# Changing a minibinder against a Phytohabitans TNase-like protein

The starting design was a 67-residue minibinder that laid its second helix across the target, a TNase-like domain-containing protein from Phytohabitans. All structures and effects on binding described here were computed, and none was tested at the bench.

Target sequence: MSAIRYSAAALLASALVAPGGTAHAPVGVGTVTHISDGDTIVVSTVAEPVRLLGIDAPEDPADCGGPDATHFATITLEGREVTLTTDPTQASHDRYGRLLAYATLTDGTNYSVAAAEVGVVRAYTFEKPVQLAGEIAAAEQRAKSGGLGIWGPPCYAE

Starting binder: MYKELSKKELREEEKKVDSRSKKALAKFKEYQKKNPNGKNSIRSIQFKFILGLYEVQMKEIKKELKK

The predicted pose of the binder on its target:
Amino acid sequence: MSAIRYSAAALLASALVAPGGTAHAPVGVGTVTHISDGDTIVVSTVAEPVRLLGIDAPEDPADCGGPDATHFATITLEGREVTLTTDPTQASHDRYGRLLAYATLTDGTNYSVAAAEVGVVRAYTFEKPVQLAGEIAAAEQRAKSGGLGIWGPPCYAE
Amino acid sequence: MYKELSKKELREEEKKVDSRSKKALAKFKEYQKKNPNGKNSIRSIQFKFILGLYEVQMKEIKKELKK
Repeated sequence: MSAIRYSAAALLASALVAPGGTAHAPVGVGTVTHISDGDTIVVSTVAEPVRLLGIDAPEDPADCGGPDATHFATITLEGREVTLTTDPTQASHDRYGRLLAYATLTDGTNYSVAAAEVGVVRAYTFEKPVQLAGEIAAAEQRAKSGGLGIWGPPCYAE
Repeated sequence: MYKELSKKELREEEKKVDSRSKKALAKFKEYQKKNPNGKNSIRSIQFKFILGLYEVQMKEIKKELKK
């Protein structure tokens, strides 16, 4: 039995330190314990805030639609179990130390897509598109076409 | 936003919001009929959220019409 050559398998747990300045957090499951705003949440199993990938909520309360984005996040996520998934095309954390992740509800719904669908957020790209950019943009376009959320009154965003 | 509209413009906006609200409600009722166990589904939450936004919009328009 040549199983003694498998000691390198223990290194799989160290994938959190990736080359190129990115680090991938493990996929985790937790309960959403706080809604900071429409694109930032706190999850019971993660010490840092989670910045939701691929979307940008208006500033609450400063921007038109900001409180609505926070409200939608609250009624959809707060107290619920989510699976957090990092995106390998993105850094694991932003400049402010927030975890960059998708939040997926137990029915398989990606929150970034669901929020874009009702028009409370914009599709967002920082330096390069997230893996779900196409799906989020399609949801945004459907919301735009229907005049939903920020795309209709009173915001009439462009 | 609504406070900058004339009464004629406010009445036009009232009609648009009412029409959108009625259409969204009809879609929600159809969804509920097809999904009787979906009371707390994400899609139900989305419908309820959208209907709530139209309710607030209507309230604000009617408030400005009373001035």

Along that helix, binder Ile42, Ile45, Gln46, Phe49 and Ile50 covered a largely hydrophobic target surface including Phe72, Ile75, Val118, Val120 and Leu148. The binder's N-terminus lay near target Pro153 and Tyr156. Each mutant was compared with the parent sequence, the best design up to that point.

## Lysine 16 to isoleucine, alanine 24 to valine

Changing lysine 16 to isoleucine and alanine 24 to valine was expected to enhance affinity, and this mutant became the parent sequence. Neither first-helix position touched the target steadily, before or after. Binder Arg20 gained a hydrogen bond to the backbone of target Gly146, so the benefit may have been indirect, and neither change could be credited alone.

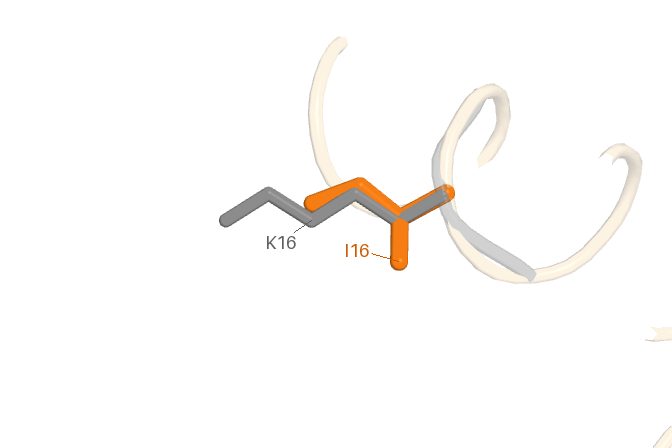
Lysine 16 to isoleucine, with the old side chain gray and the new one orange; target residues, blue in close-ups, are too distant to appear here. These views use one predicted model apiece and draw its polar contacts as dashes; the discussion ignores those that don't recur across predictions.

## Methionine 1 to isoleucine, phenylalanine 49 to alanine

With methionine 1 changed to isoleucine and phenylalanine 49 to alanine, predicted binding was sharply reduced. No reliable pose emerged. Met1 had only grazed the target, whereas Phe49 had nestled against target His71, Phe72, Val118 and Val120, making the lost ring the likelier cause.

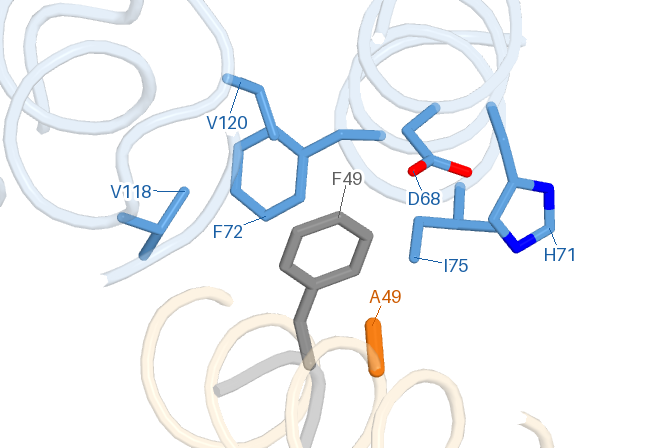
Phenylalanine 49 to alanine, with target His71, Phe72, Val118 and Val120.

## Glutamate 13 to isoleucine

Glutamate 13 to isoleucine left predicted binding essentially unchanged. This first-helix position traded a faint contact with target Tyr156 for packing against Pro153. Other packing appeared too, but binder Tyr54 lost its hydrogen bond to the target's Gly146 backbone, perhaps offsetting the gains. Glu13 stayed.

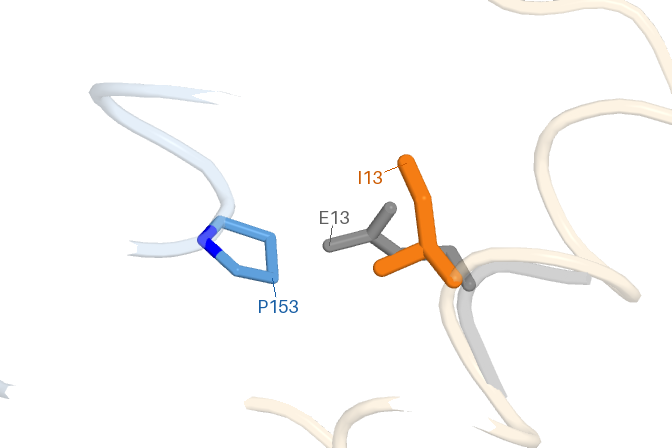
Glutamate 13 to isoleucine, beside target Pro153.

## Phenylalanine 49 to glutamine

On its own, phenylalanine 49 to glutamine made the binder far less likely to bind, by the model. Again the pose could not be placed with confidence. A flexible polar amide probably could not replace a broad nonpolar ring against target Phe72 and the neighboring valines.

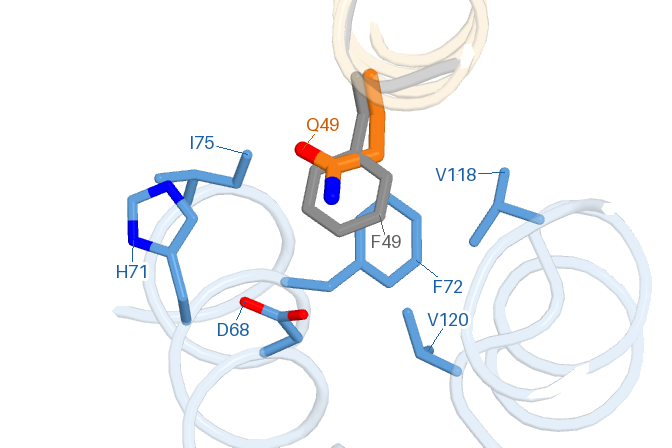
Phenylalanine 49 to glutamine, with target His71, Phe72, Val118 and Val120.

## Methionine 1 to tyrosine, isoleucine 45 to lysine

The mutant combining methionine 1 to tyrosine and isoleucine 45 to lysine underperformed badly in silico. Tyr1 added packing and a hydrogen bond to target Tyr156. But where Ile45 had rested on target Ile75, lysine brought a positive charge close to target Arg80. Repulsion was a plausible culprit, and binder Arg20 also lost its bond to Gly146.

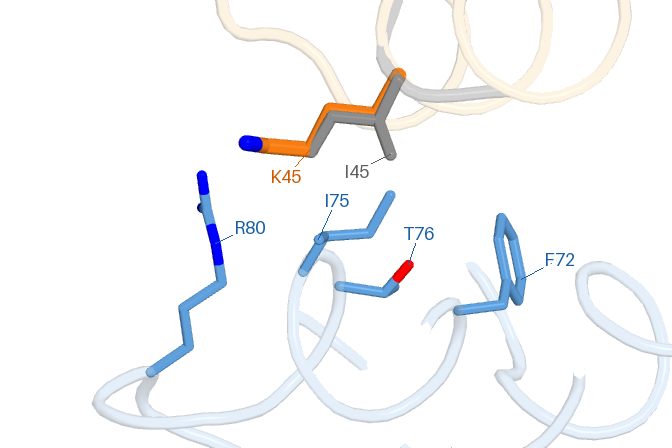
Isoleucine 45 to lysine, near target Ile75 and Arg80.

## Leucine 53 to phenylalanine

Predicted binding improved with leucine 53 to phenylalanine, which was carried forward. One helical turn beyond Phe49, the leucine had touched target Leu148. The larger ring reached target Asp68, Val120 and Gly149, apparently filling the space better, while binder Phe49 exchanged its contact with Val118 for one with Ile75.

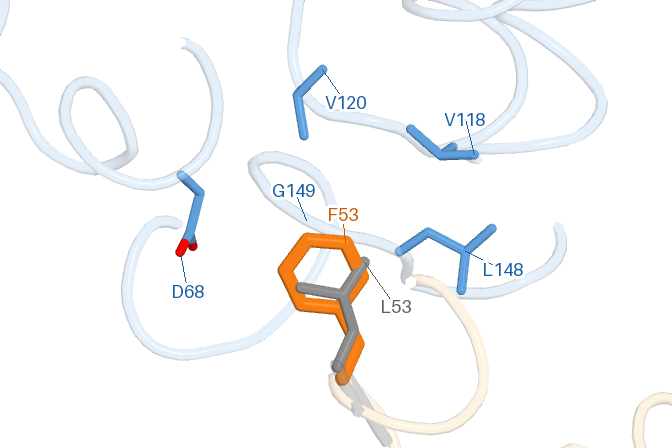
Leucine 53 to phenylalanine, among target Asp68, Val120, Leu148 and Gly149.

## Arginine 20 to asparagine, phenylalanine 53 to methionine

Together, arginine 20 to asparagine and phenylalanine 53 to methionine were expected to hurt considerably. From the first helix, Arg20 had hydrogen-bonded to the backbone of target Ser145 and leaned on Gly146; the shorter asparagine did neither. Met53 kept only Gly149 among the ring's target partners. Either loss could have mattered.

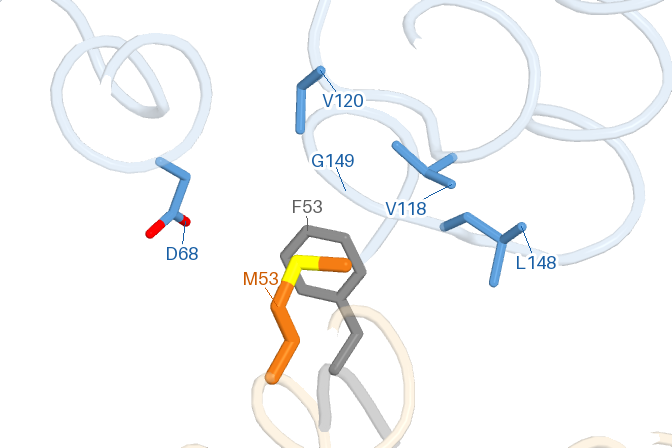
Phenylalanine 53 to methionine, with target Asp68, Val120 and Gly149.

## Phenylalanine 53 to asparagine

Phenylalanine 53 to asparagine performed about as well in silico as the parent sequence, which was retained. The amide gave up the ring's packing but touched target Leu148 and hydrogen-bonded to the Gly149 backbone. This site apparently accepted a polar solution too, which hinted that losing Arg20 had contributed to the previous result.

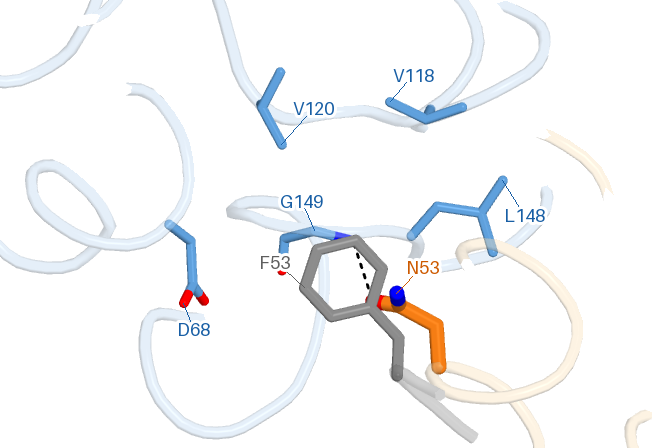
Phenylalanine 53 to asparagine, beside target Leu148 and Gly149.

## Isoleucine 42 to aspartate, isoleucine 50 to tryptophan

Pairing isoleucine 42 to aspartate with isoleucine 50 to tryptophan was expected to reduce affinity greatly, and left no dependable pose. Ile42 had contacted target Thr76, Arg80, Leu105 and Thr109, while Ile50 sat against Val118 and Leu148. Burying a charge or crowding in a bulky ring might each have disrupted the fit.

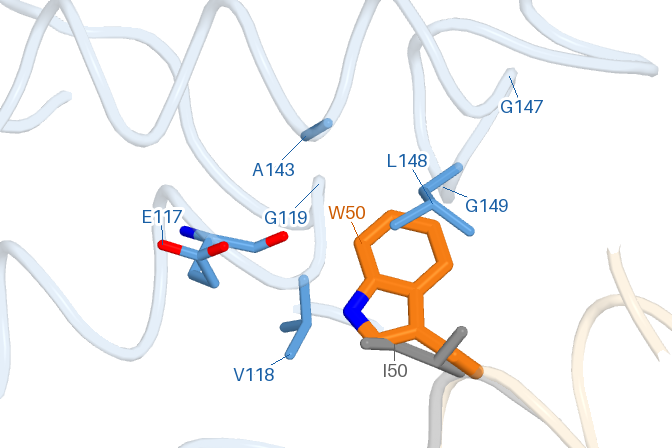
Isoleucine 50 to tryptophan, overlaid on the earlier pose near target Val118 and Leu148.

## Arginine 20 to proline, isoleucine 42 to threonine

Predicted binding fell with arginine 20 to proline and isoleucine 42 to threonine. Thr42 kept target Leu105 and Thr109 and added hydrogen bonding to Asp107, though it lost Thr76 and Arg80. Pro20 abandoned the bond to target Ser145 and may also have strained the first helix, since proline lacks the backbone NH that helices use.

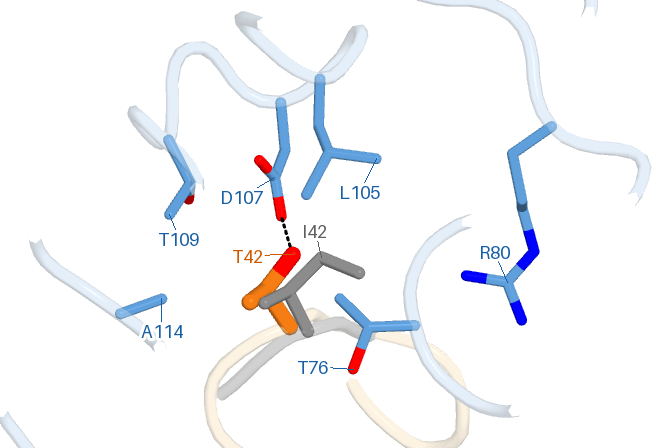
Isoleucine 42 to threonine, with target Leu105, Asp107 and Thr109.

## Isoleucine 42 to glutamine

By the model, isoleucine 42 to glutamine left the design about as likely to bind, and it was not adopted. The glutamine made no lasting target contact and the binder took a different pose. The contacts did not explain the tie, and the move made this weak evidence for tolerance in the original pose.

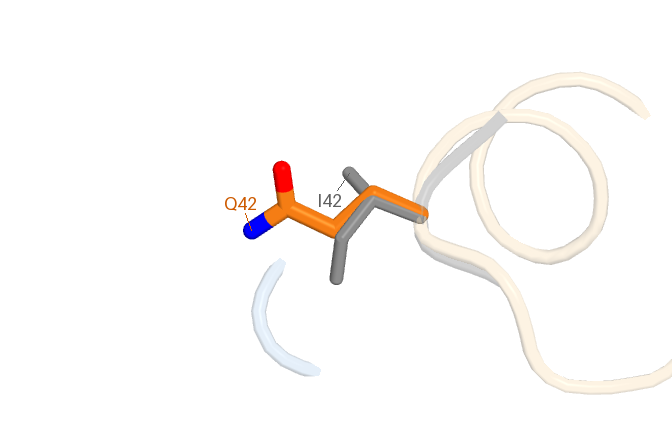
Isoleucine 42 to glutamine, with the old binder overlaid on the new pose and no target residue close enough to draw.

## Glutamine 46 to phenylalanine, glutamine 57 to glutamate

A mutant carrying glutamine 46 to phenylalanine and glutamine 57 to glutamate underperformed in silico. Both second-helix glutamines had hydrogen-bonded to the target backbone, Gln46 at Ala114 and Gln57 at Gly147. Phe46 lay against target Glu117 and Val118, and Glu57 still touched Pro153, but both bonds vanished. Neither new side chain could donate a hydrogen bond to a carbonyl, a likely reason for the drop.

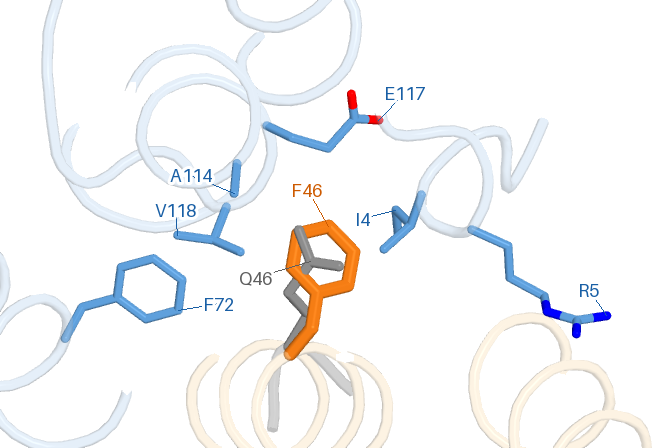
Glutamine 46 to phenylalanine, with target Phe72, Ala114, Glu117 and Val118.

## Asparagine 40 to glutamine, isoleucine 50 to proline

Asparagine 40 to glutamine with isoleucine 50 to proline made no real difference to predicted binding, so the parent sequence stood. Loop position 40 lost its backbone hydrogen bond to target Arg80, while Pro50 still met Val118 and Leu148. The pose shifted and binder Gln46 lost its bond to Ala114. New packing by Ile42, Ile45 and Phe49 may have compensated.

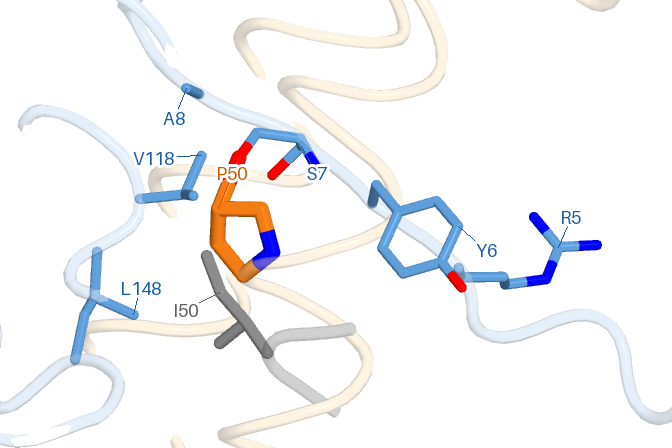
Isoleucine 50 to proline, beside target Val118 and Leu148.

## Tyrosine 2 to glutamine, arginine 20 to glutamine

Changing both tyrosine 2 and arginine 20 to glutamine made binding much less likely in the model. As the pose shifted, position 2 moved from target Pro153 to Pro154, and Gln20 left Ser145 and Gly146 for target Tyr6. Arginine's long reach to that loop again looked useful, although the loss of the Tyr2 ring could have shared the blame.

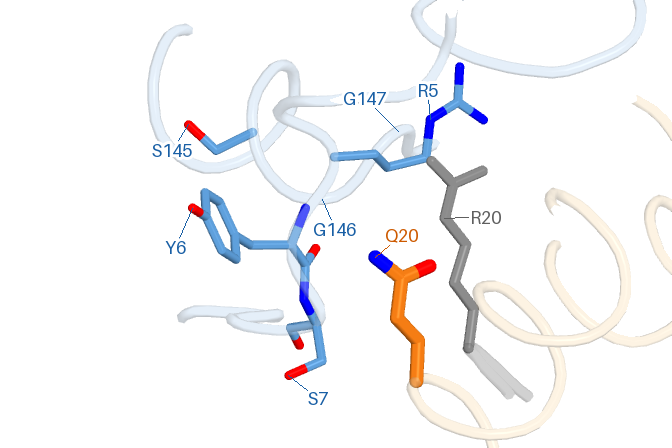
Arginine 20 to glutamine, with target Tyr6, Ser145 and Gly146.

## Methionine 1 to glycine

Methionine 1 to glycine was expected to be neutral and was not kept. Methionine had only brushed target Pro154 and Tyr156, and glycine still skimmed Tyr156, suggesting that the terminal side chain had contributed little.

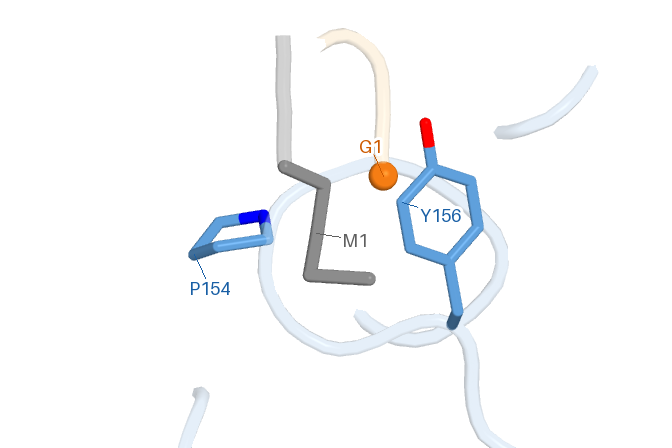
Methionine 1 to glycine, near target Pro154 and Tyr156.

## Phenylalanine 49 to lysine, phenylalanine 53 to tyrosine

Predicted affinity dropped steeply with phenylalanine 49 to lysine and phenylalanine 53 to tyrosine. In a different pose, Lys49 formed a salt bridge with target Asp107, while Tyr53 moved onto Phe72, Ile75 and Val118. The hydrophobic patch seemed to have recruited another ring in place of Phe49, at the cost of the original arrangement.

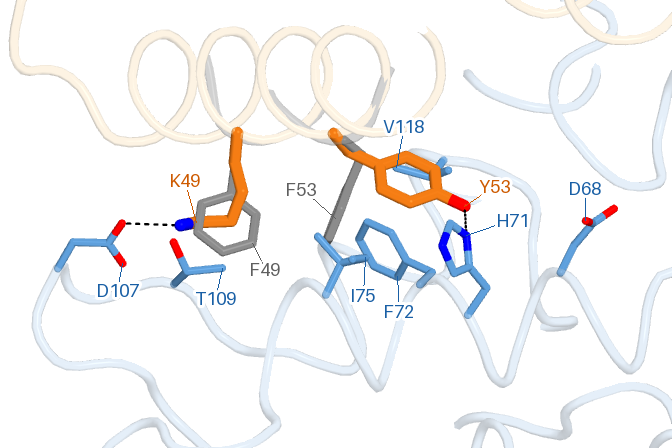
Phenylalanine 49 to lysine and phenylalanine 53 to tyrosine, with target Phe72, Ile75, Asp107 and Val118.

## Methionine 1 to asparagine

Methionine 1 to asparagine outperformed the parent sequence in silico and was kept. Asn1 settled against target Tyr156, which methionine had scarcely reached. Farther away, binder Ile42 picked up Ala114, Ile45 picked up Phe72 and Gln57 bonded to the Gly146 backbone, while Arg20 and Tyr54 lost contacts with Gly146. A subtle reseating may have contributed.

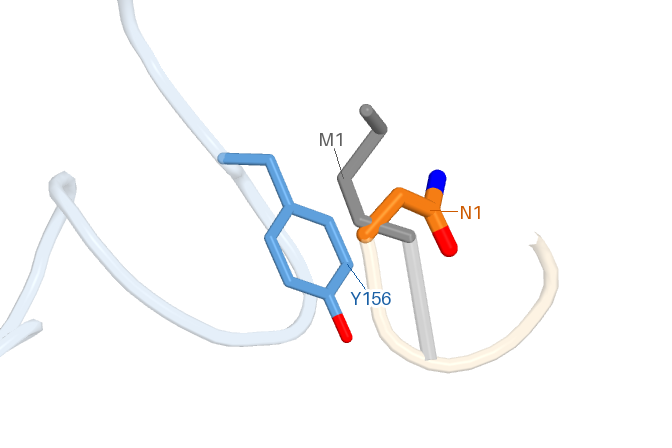
Methionine 1 to asparagine, beside target Tyr156.

## The final design and what the target wants

The best design carried methionine 1 to asparagine, lysine 16 to isoleucine, alanine 24 to valine and leucine 53 to phenylalanine. Its predicted binding was far better than at the start, with a confidently modeled interface.

Final binder: NYKELSKKELREEEKIVDSRSKKVLAKFKEYQKKNPNGKNSIRSIQFKFILGFYEVQMKEIKKELKK

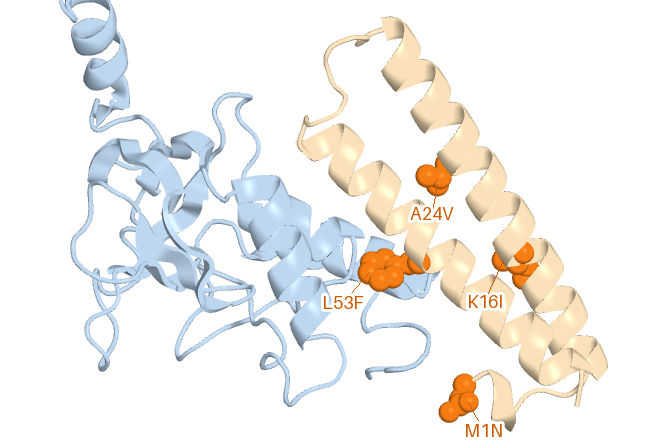
The final complex, with the target pale blue, the binder pale orange and the changed side chains as orange spheres.

The predictions favored a helix centered on binder Phe49, its ring against target His71, Phe72, Ile75 and Val120. Isoleucines at 42, 45 and 50 supplied the surrounding nonpolar packing, though some changes at 42 and 50 were tolerated with altered poses. At 53, phenylalanine beat leucine, and a backbone-bonding asparagine did about as well as the ring.

Around that core, the models favored hydrogen-bond donors that reached the target backbone: Gln46 to Ala114, Arg20 to Ser145, and Gln57 to Gly146 and Gly147. These were only ever changed in pairs, so their individual worth remained uncertain. At the N-terminus, asparagine was preferred beside target Tyr156.

The clearest thing to avoid was replacing Phe49 with a small, polar or charged side chain. With less certainty, the predictions also argued against a positive charge at 45 near target Arg80, and against combining aspartate at 42 with tryptophan at 50.